The target is Immunity protein 50 from Gilliamella apicola.

Target sequence: MYWNELDGSFLLNKVFSNPVKINEIDIFDIRIDREGATVIITFDLIDELPDNPLPKWIKGYNRCRCGINCGCVSAIKIEGISTNMPAKIKIDKNDHYNEVSINGSTIYLYLKCTHIQFMGPSVYISN

Starting binder sequence: GRFAMEVKKNMKPSNEPVPRRITVRNENGEVIEKIVSKLPSAEIARILDILYDSFREVFPDETLIVEVEDI

Folding the sequences together gives this model.
């Protein structure tokens, strides 16, 4: 599955010449919002950078920040929160719900939701 | 130039997820995004904020028309 298949991926399609496969991420933040029953996960793509940057983007970027807004979450499990959370992400969609599974050396996250909205990308420099 | 989204809501507010469609059109009437899902009102507002942030980067001088409808 590709990030480009999610709703809200219009900017992703503009700044990447090729579809971006859902695979490895480095989790930055996990936010649980009771209202809407929403979970927002923000992360950097591992080994993927935009090759068609917008004119206003900073030059020399080496990081690509994305996110997913998971709406109407009916189940969530999180273990292993730490300050460095590289992981493999999988999204399984069916007619009734979506399953998001994140498995890393320290982090485990599972959630069930009805809608996933892609967020970003944005770019930055990390030294 | 200034980016804008003009939102037209033809929906009944609900705390429950109900079938809804969000359609984004440019000034020429072309559909650039369509979202069909079961969405409560709070999630609609969040999605619109996400769309605003993304589209202002791509269409910095345009007004987009966003329709939200129960289906």
């Amino acid at each position: 599955m590709y990030w480009n298949e999610l709703d809200g991926s219009f900017l992703l399609n503009k700044v990447f010449s090729n579809p971006v496969k859902i695979n490895e991420i480095d989790i930055f933040d996990i936010r649980i919002d009771r209202e809407g029953a929403t979970v927002i996960i923000t992360f950097d793509l591992i080994d993927e950078l935009p090759d068609n940057p917008l004119p206003k983007w900073i030059k020399g970027y080496n990081r690509c920040r994305c996110g997913i807004n998971c709406g109407c979450v009916s189940a969530i499990k999180i273990e292993g929160i730490s300050t460095n959370m590289p992981a493999k992400i999988k999204i399984d969609k069916n007619d009734h719900y979506n399953e998001v599974s994140i498995n890393g050396s320290t982090i485990y996250l599972y959630l069930k939701c009805t809608h996933i909205q892609f967020m970003g990308p944005s770019v930055y420099i990390s030294n | 130039g200034r980016f804008a989204m003009e939102v037209k809501k033809n929906m009944k507010p609900s705390n429950e997820p109900v079938p809804r469609r969000i359609t984004v059109r440019n000034e020429n009437g072309e559909v650039i995004e369509k979202i069909v899902s079961k969405l409560p009102s709070a999630e609609i507002a969040r999605i619109l904020d996400i769309l605003y942030d993304s589209f202002r980067e791509v269409f910095p001088d345009e007004t987009l028309i966003v329709e939200v409808e129960d289906i």

All structures and binding outcomes described here are computational predictions, and none comes from an assay.

## Round 1: position 54

Glutamine in place of Ser54, in the binder's helix, has a large positive predicted effect. Serine only grazes the target's Leu11 and Gly120, whereas glutamine packs against Leu11 and hydrogen-bonds to the backbone of Gly8, Phe118 and Gly120. Its longer reach and its amide, both donor and acceptor, probably let it bridge two separate stretches of the target chain. This design becomes the template for further changes.

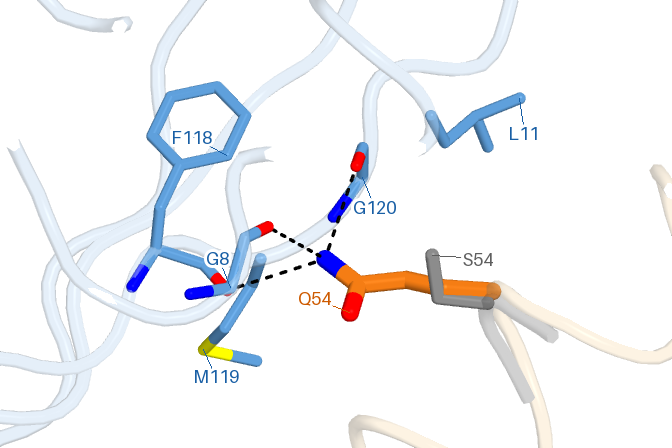
Glutamine in place of Ser54, with the old side chain gray, the new one orange and the target's Gly8, Leu11, Phe118 and Gly120 blue. These views use one predicted model apiece and draw its polar contacts as dashes; the text counts only contacts that most of the models share.

## Round 2: positions 33 and 59

With glutamine in place of Glu33 and isoleucine in place of Phe59, the predicted effect is strongly negative. On the binder's third strand, Gln33 keeps the hydrogen bond to the target's Gly8 backbone and removes a like-charge pairing with its Asp7. Ile59, in a loop, still rests on the target's Phe10. These contacts do not explain the loss, and the template stays.

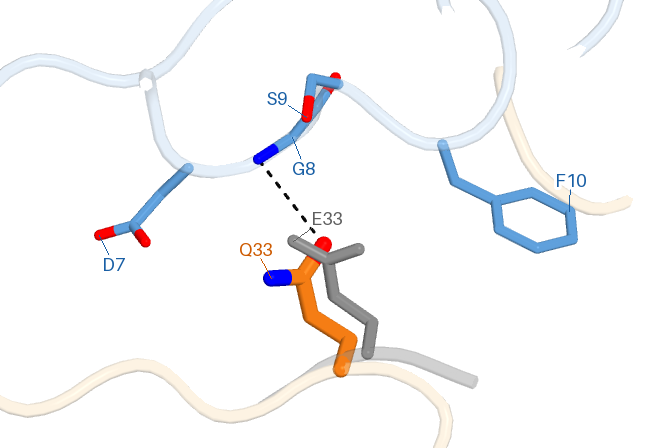
Glutamine in place of Glu33, beside the target's Asp7, Gly8, Ser9 and Phe10.

## Round 3: positions 39 and 59

Asparagine in place of Leu39, together with tyrosine in place of Phe59, is predicted to be neutral. Leucine, on the third strand, packs against the target's His115, while asparagine merely brushes it, Gly71 and Cys72. Tyrosine retains an aromatic ring against the target's Phe10. A new backbone hydrogen bond from the binder's Ile47 to the target's Gln117 may offset the lost packing. Neither change is kept.

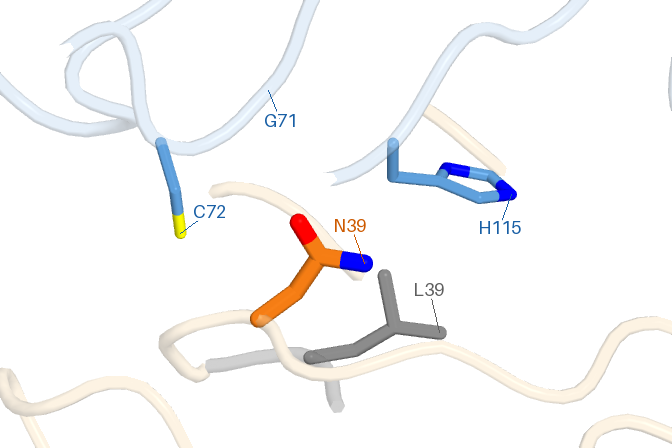
Asparagine in place of Leu39, near the target's Gly71, Cys72 and His115.

## Round 4: positions 46 and 57

Two helix changes, valine in place of Arg46 and glycine in place of Glu57, have a negative predicted effect. Arginine forms a salt bridge with the target's Asp33 and a hydrogen bond with its Thr38, and short, nonpolar valine can supply neither. Glycine gives up the glutamate's hydrogen bond to the target's Trp57 and its packing on Leu11 and Leu54. Either loss could be responsible, and both changes are dropped.

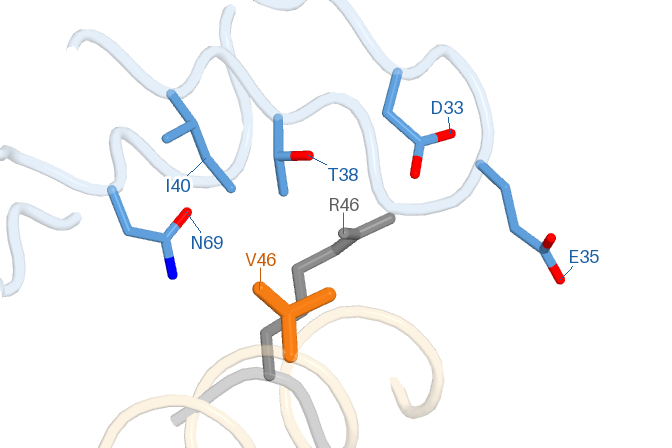
Valine in place of Arg46, with the target's Asp33, Thr38, Ile40 and Asn69.

## Round 5: positions 40 and 55

The predicted effect is positive for threonine in place of Pro40 combined with leucine in place of Phe55. In the loop before the helix, proline packs on the target's Cys72, which threonine scarcely reaches. Within the helix, leucine preserves the hydrophobic contact with the target's Phe10. The gain may be indirect, since the binder's Ser37 now hydrogen-bonds to the target's His115, and its Glu33 trades proximity to Asp7 for packing on Phe10. Both changes enter the template.

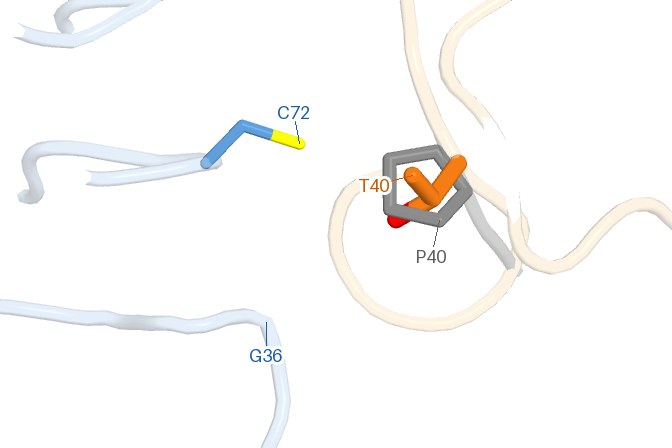
Threonine in place of Pro40, next to the target's Gly36 and Cys72.

## Round 6: positions 46 and 47

Threonine in place of Arg46 and tyrosine in place of Ile47 together have a large negative predicted effect. Tyrosine maintains packing on the target's His115 and Gln117 and gains a backbone hydrogen bond to the latter. Threonine, however, loses the arginine's links to the target's Asp33 and Thr38. As in round 4, the missing salt bridge is a plausible cause, though the bulk of tyrosine may contribute. The template is retained.

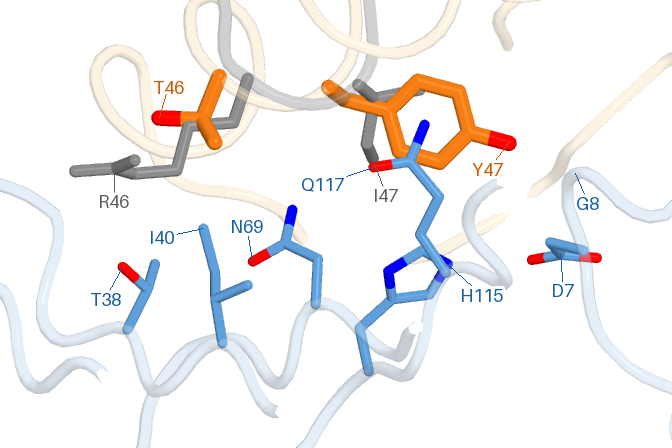
Tyrosine in place of Ile47 and threonine in place of Arg46, with the target's Thr38, Asn69, His115 and Gln117.

## Round 7: positions 43 and 54

For threonine in place of Glu43 and glutamate in place of Gln54, the predicted effect is negative. Early in the helix, threonine loses the hydrogen bond to the target's Cys72 backbone and the packing around it. Glu54 still bonds to the target's Gly120, but no longer to Gly8 or Phe118. A carboxylate cannot donate hydrogen bonds to backbone carbonyls as an amide can, which may explain part of the loss. The pair is discarded.

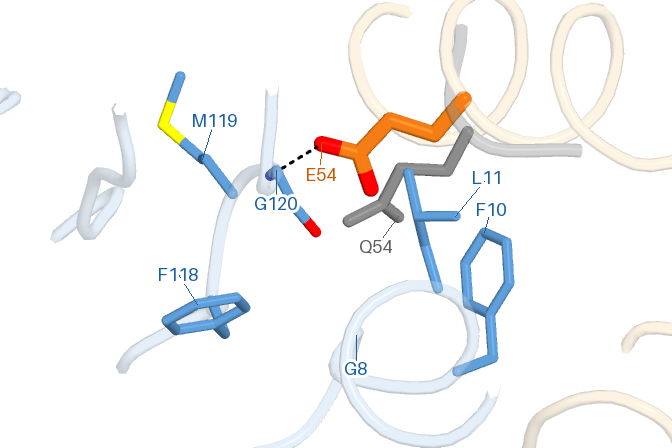
Glutamate in place of Gln54, among the target's Gly8, Phe10, Phe118, Met119 and Gly120.

## Round 8: positions 54 and 55

Histidine in place of Gln54, with tryptophan in place of Leu55, produces a strongly negative predicted effect. The variant cannot be placed reliably on the target, so its contacts are unknown. Two rigid rings may fit poorly where glutamine reaches the target's backbone and leucine meets its Phe10. The template is unaltered.

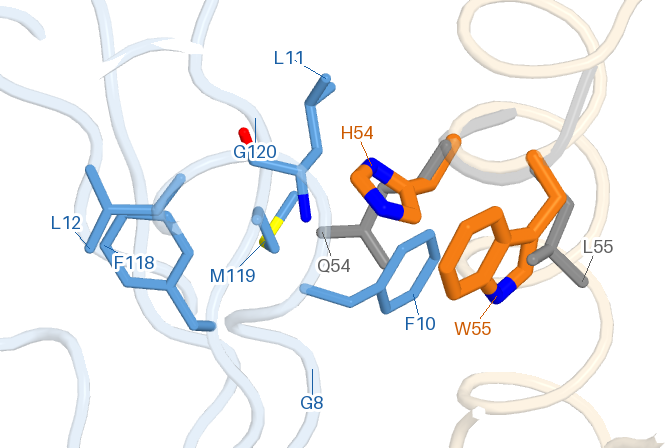
Histidine in place of Gln54 and tryptophan in place of Leu55, laid onto the template's pose near the target's Gly8, Phe10, Phe118 and Gly120.

## Round 9: position 38

Glutamate in place of Lys38, on the third strand, has a large negative predicted effect. Lysine makes only marginal contact with the target's Thr114, yet the variant has no dependable binding arrangement. Reversing the charge could disturb the binder itself or its wider electrostatic match with the target, but the contacts offer no explanation. Lysine stays.

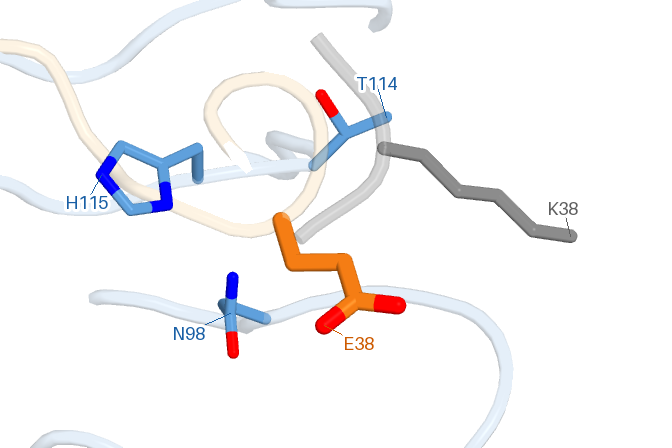
Glutamate in place of Lys38, laid onto the template's pose beside the target's Asn98, Thr114 and His115.

## Round 10: position 39

The predicted effect of serine in place of Leu39 is negative. The target's His115 loses its packing with both this position and the binder's Ile47. Similar losses are tolerated in round 3, where the larger asparagine still grazes the histidine and a second change is present. Serine may simply be too small to cover this patch, and leucine remains.

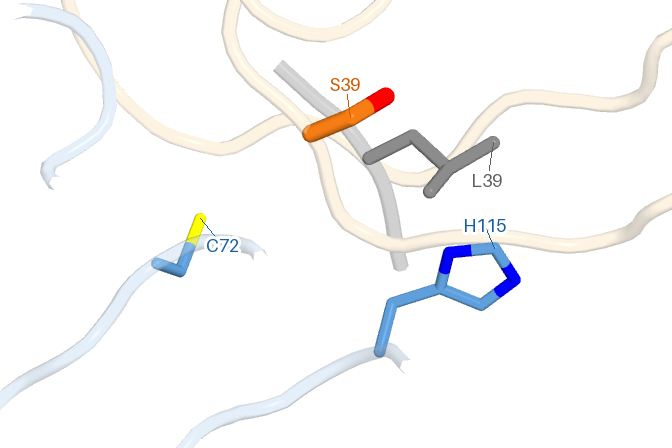
Serine in place of Leu39, with the target's Cys72 and His115.

## Round 11: positions 43 and 56

Asparagine in place of Glu43 and glycine in place of Arg56 give a positive predicted effect. Asparagine exchanges the glutamate's contacts with the target's Gly71 and Cys72 for a hydrogen bond to the Gly36 backbone. Position 56, further along the helix, has no stable target contact before or after. The binder's Glu33 also gains a bond to the target's Phe10 backbone, and its Ile35 packs on His115. The credit cannot be divided between the changes, and both join the template.

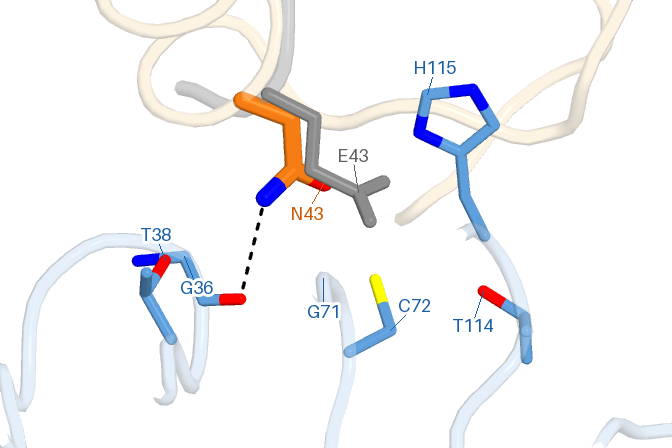
Asparagine in place of Glu43, near the target's Gly36, Thr38, Gly71 and Cys72.

## Round 12: positions 43 and 55

With histidine in place of Asn43 and aspartate in place of Leu55, the predicted effect is large and negative. Histidine gives up the bond to the target's Gly36, but packs on Asn69, Gly71 and His115 and hydrogen-bonds to the last. Aspartate hardly meets the target's Phe10, and the binder's Glu33 loses its bond to that residue's backbone. A charge at a site that accepts phenylalanine and leucine is the likelier problem, although neither change is tested alone. Neither is adopted.

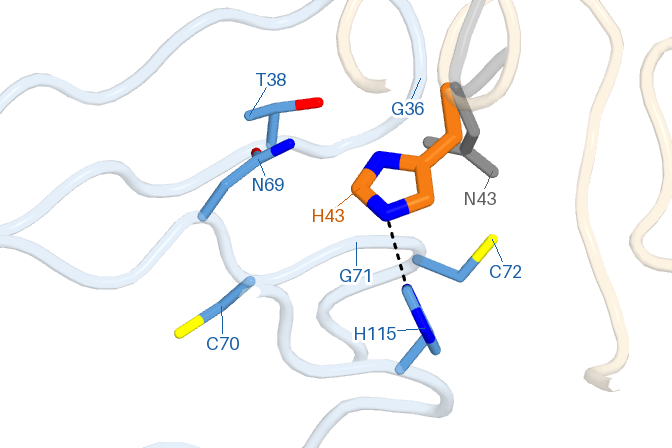
Histidine in place of Asn43, with the target's Gly36, Asn69, Gly71 and His115.

## Round 13: positions 31 and 32

Isoleucine in place of Val31 and leucine in place of Ile32 have no appreciable predicted effect. Loop position 31 lacks a lasting target contact in either form, and on the adjoining strand leucine packs on the target's Phe10 as isoleucine does. These conservative changes appear to preserve the same hydrophobic surface, and the template stands.

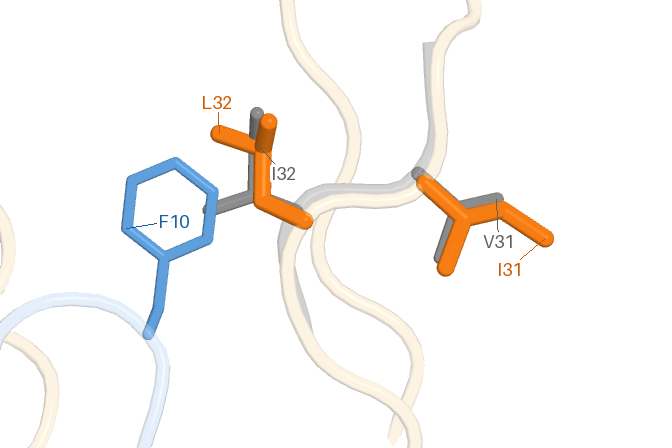
Leucine in place of Ile32 and isoleucine in place of Val31, with the target's Phe10.

## Round 14: position 13

The predicted effect is neutral for glutamate in place of Pro13. Neither residue makes a persistent contact with the target from this binder loop, which probably explains why the added charge is tolerated. The template keeps proline.

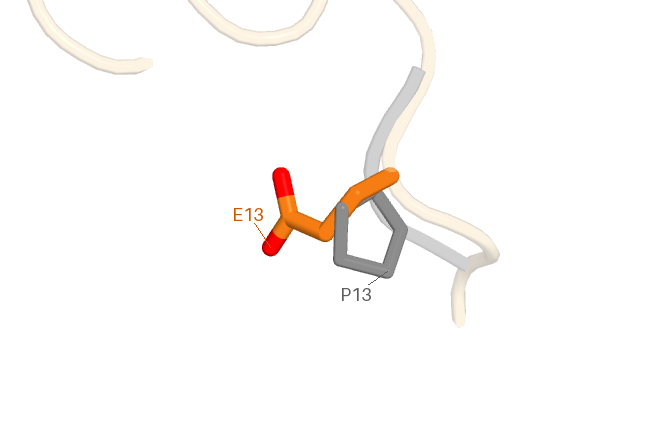
Glutamate in place of Pro13, with no target residue close enough to be drawn.

## Round 15: position 54

Serine in place of Gln54, a return to the starting residue, has a negative predicted effect. The hydrogen bonds to the target's Gly8, Phe118 and Gly120 disappear, as do those from the binder's Glu33 to Phe10 and from its Glu57 to Trp57. This reversal of round 1 suggests that glutamine also steadies neighboring contacts. It stays in the template.

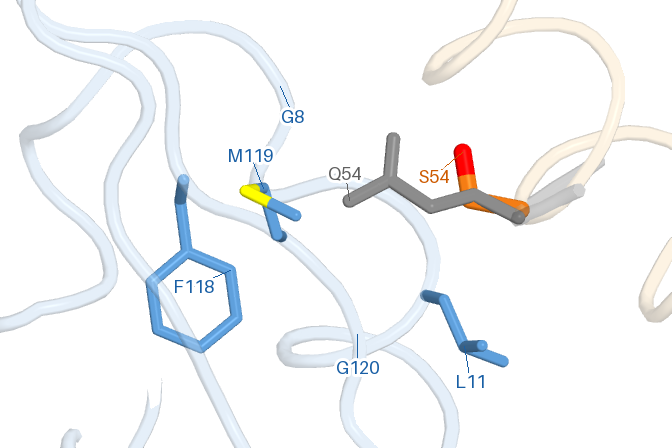
Serine in place of Gln54, facing the target's Gly8, Leu11, Phe118 and Gly120.

## Round 16: position 33

For alanine in place of Glu33, the predicted effect is negative. Alanine still touches the target's Phe10, but loses the glutamate's hydrogen bonds to the backbone of Gly8, Ser9 and Phe10. A carboxylate is well suited to accepting bonds from consecutive backbone NH groups, and their loss probably outweighs the removal of a charge near the target's Asp7. Glutamate is retained.

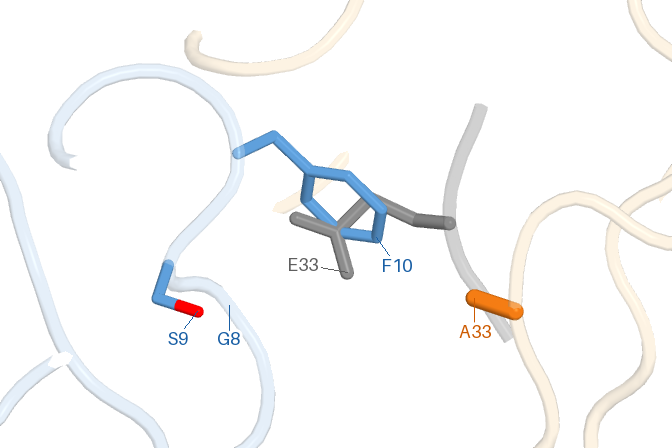
Alanine in place of Glu33, beside the target's Gly8, Ser9 and Phe10.

## Round 17: positions 34 and 47

Phenylalanine in place of Lys34, paired with valine in place of Ile47, is neutral in its predicted effect. Strand position 34 only skims the target's Asp7 with either residue. In the helix, valine loses contact with the target's His115 but keeps the packing and backbone hydrogen bond with Gln117, which may be sufficient. Neither change is carried forward.

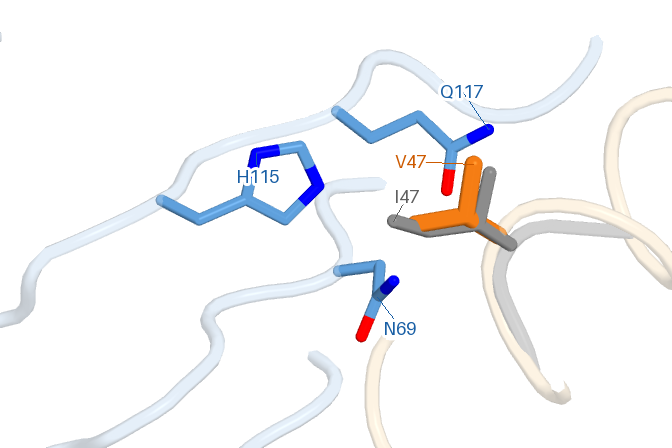
Valine in place of Ile47, near the target's Asn69, His115 and Gln117.

## Round 18: positions 17 and 33

Phenylalanine in place of Pro17 and serine in place of Glu33 have a strongly negative predicted effect. From its loop, phenylalanine packs on the target's Ala37 as well as the Cys72 that proline touches. Serine, although polar, makes none of the glutamate's bonds to the target's Gly8, Ser9 and Phe10, probably because it is too short. This echoes round 16, but the added ring may share responsibility. The template is unchanged.

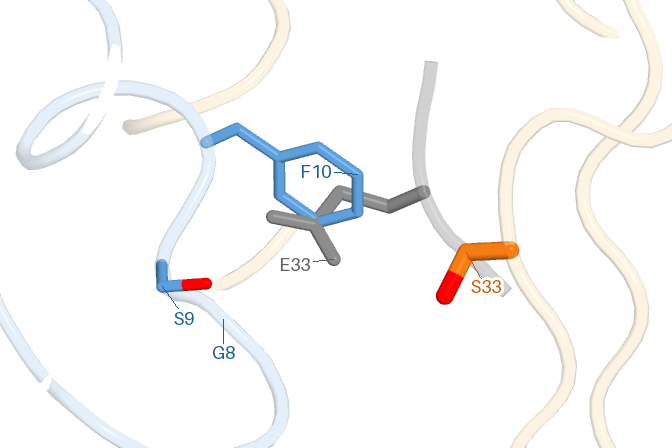
Serine in place of Glu33, with the target's Gly8, Ser9 and Phe10.

## The resulting design

The best design is the template from round 11, which differs from the start by Thr40, Asn43, Gln54, Leu55 and Gly56. It is predicted to bind far better than the starting design, and its interface is modelled with confidence.

Final binder sequence: GRFAMEVKKNMKPSNEPVPRRITVRNENGEVIEKIVSKLTSANIARILDILYDQLGEVFPDETLIVEVEDI

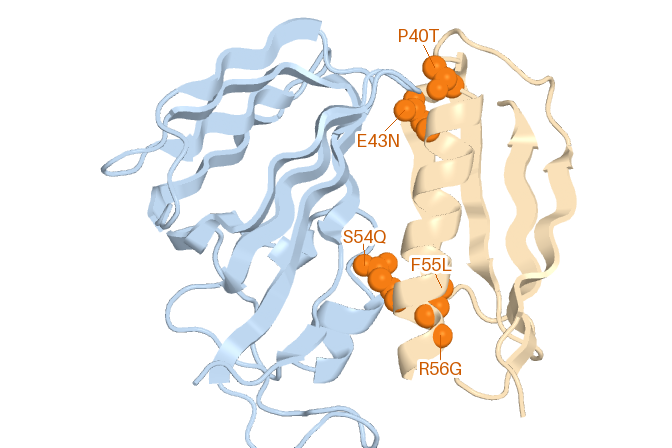
The final complex, with the target pale blue, the binder pale orange and the side chains that differ from the start as orange spheres.

## What the target asks of a binder

The predictions favor polar side chains long enough to reach the target's exposed backbone. The clearest cases, each supported by single changes, are the binder's Gln54, bridging Gly8, Phe118 and Gly120, and its Glu33, bonding along Gly8 to Phe10. On paired changes alone, they also favor arginine at binder position 46, opposite the target's Asp33, and asparagine at 43, beside its Gly36.

Hydrophobic packing surrounds these bonds. The binder's positions 32, 55, 58 and 59 cover the target's Phe10, with leucine suitable at 55 and an aromatic ring the safer choice at 59. Its Ile35, Leu39, Ile47 and Ile50 cover the strand bearing the target's His115, Gln117 and Met119, although Ile35, Ile50 and Val58 are never varied.

The predictions argue against short side chains at binder positions 33 and 54, serine at 39 and glutamate at 38. With less certainty, they also disfavor removing Arg46, placing a charge at 54 or 55, or introducing rings at both of those positions together.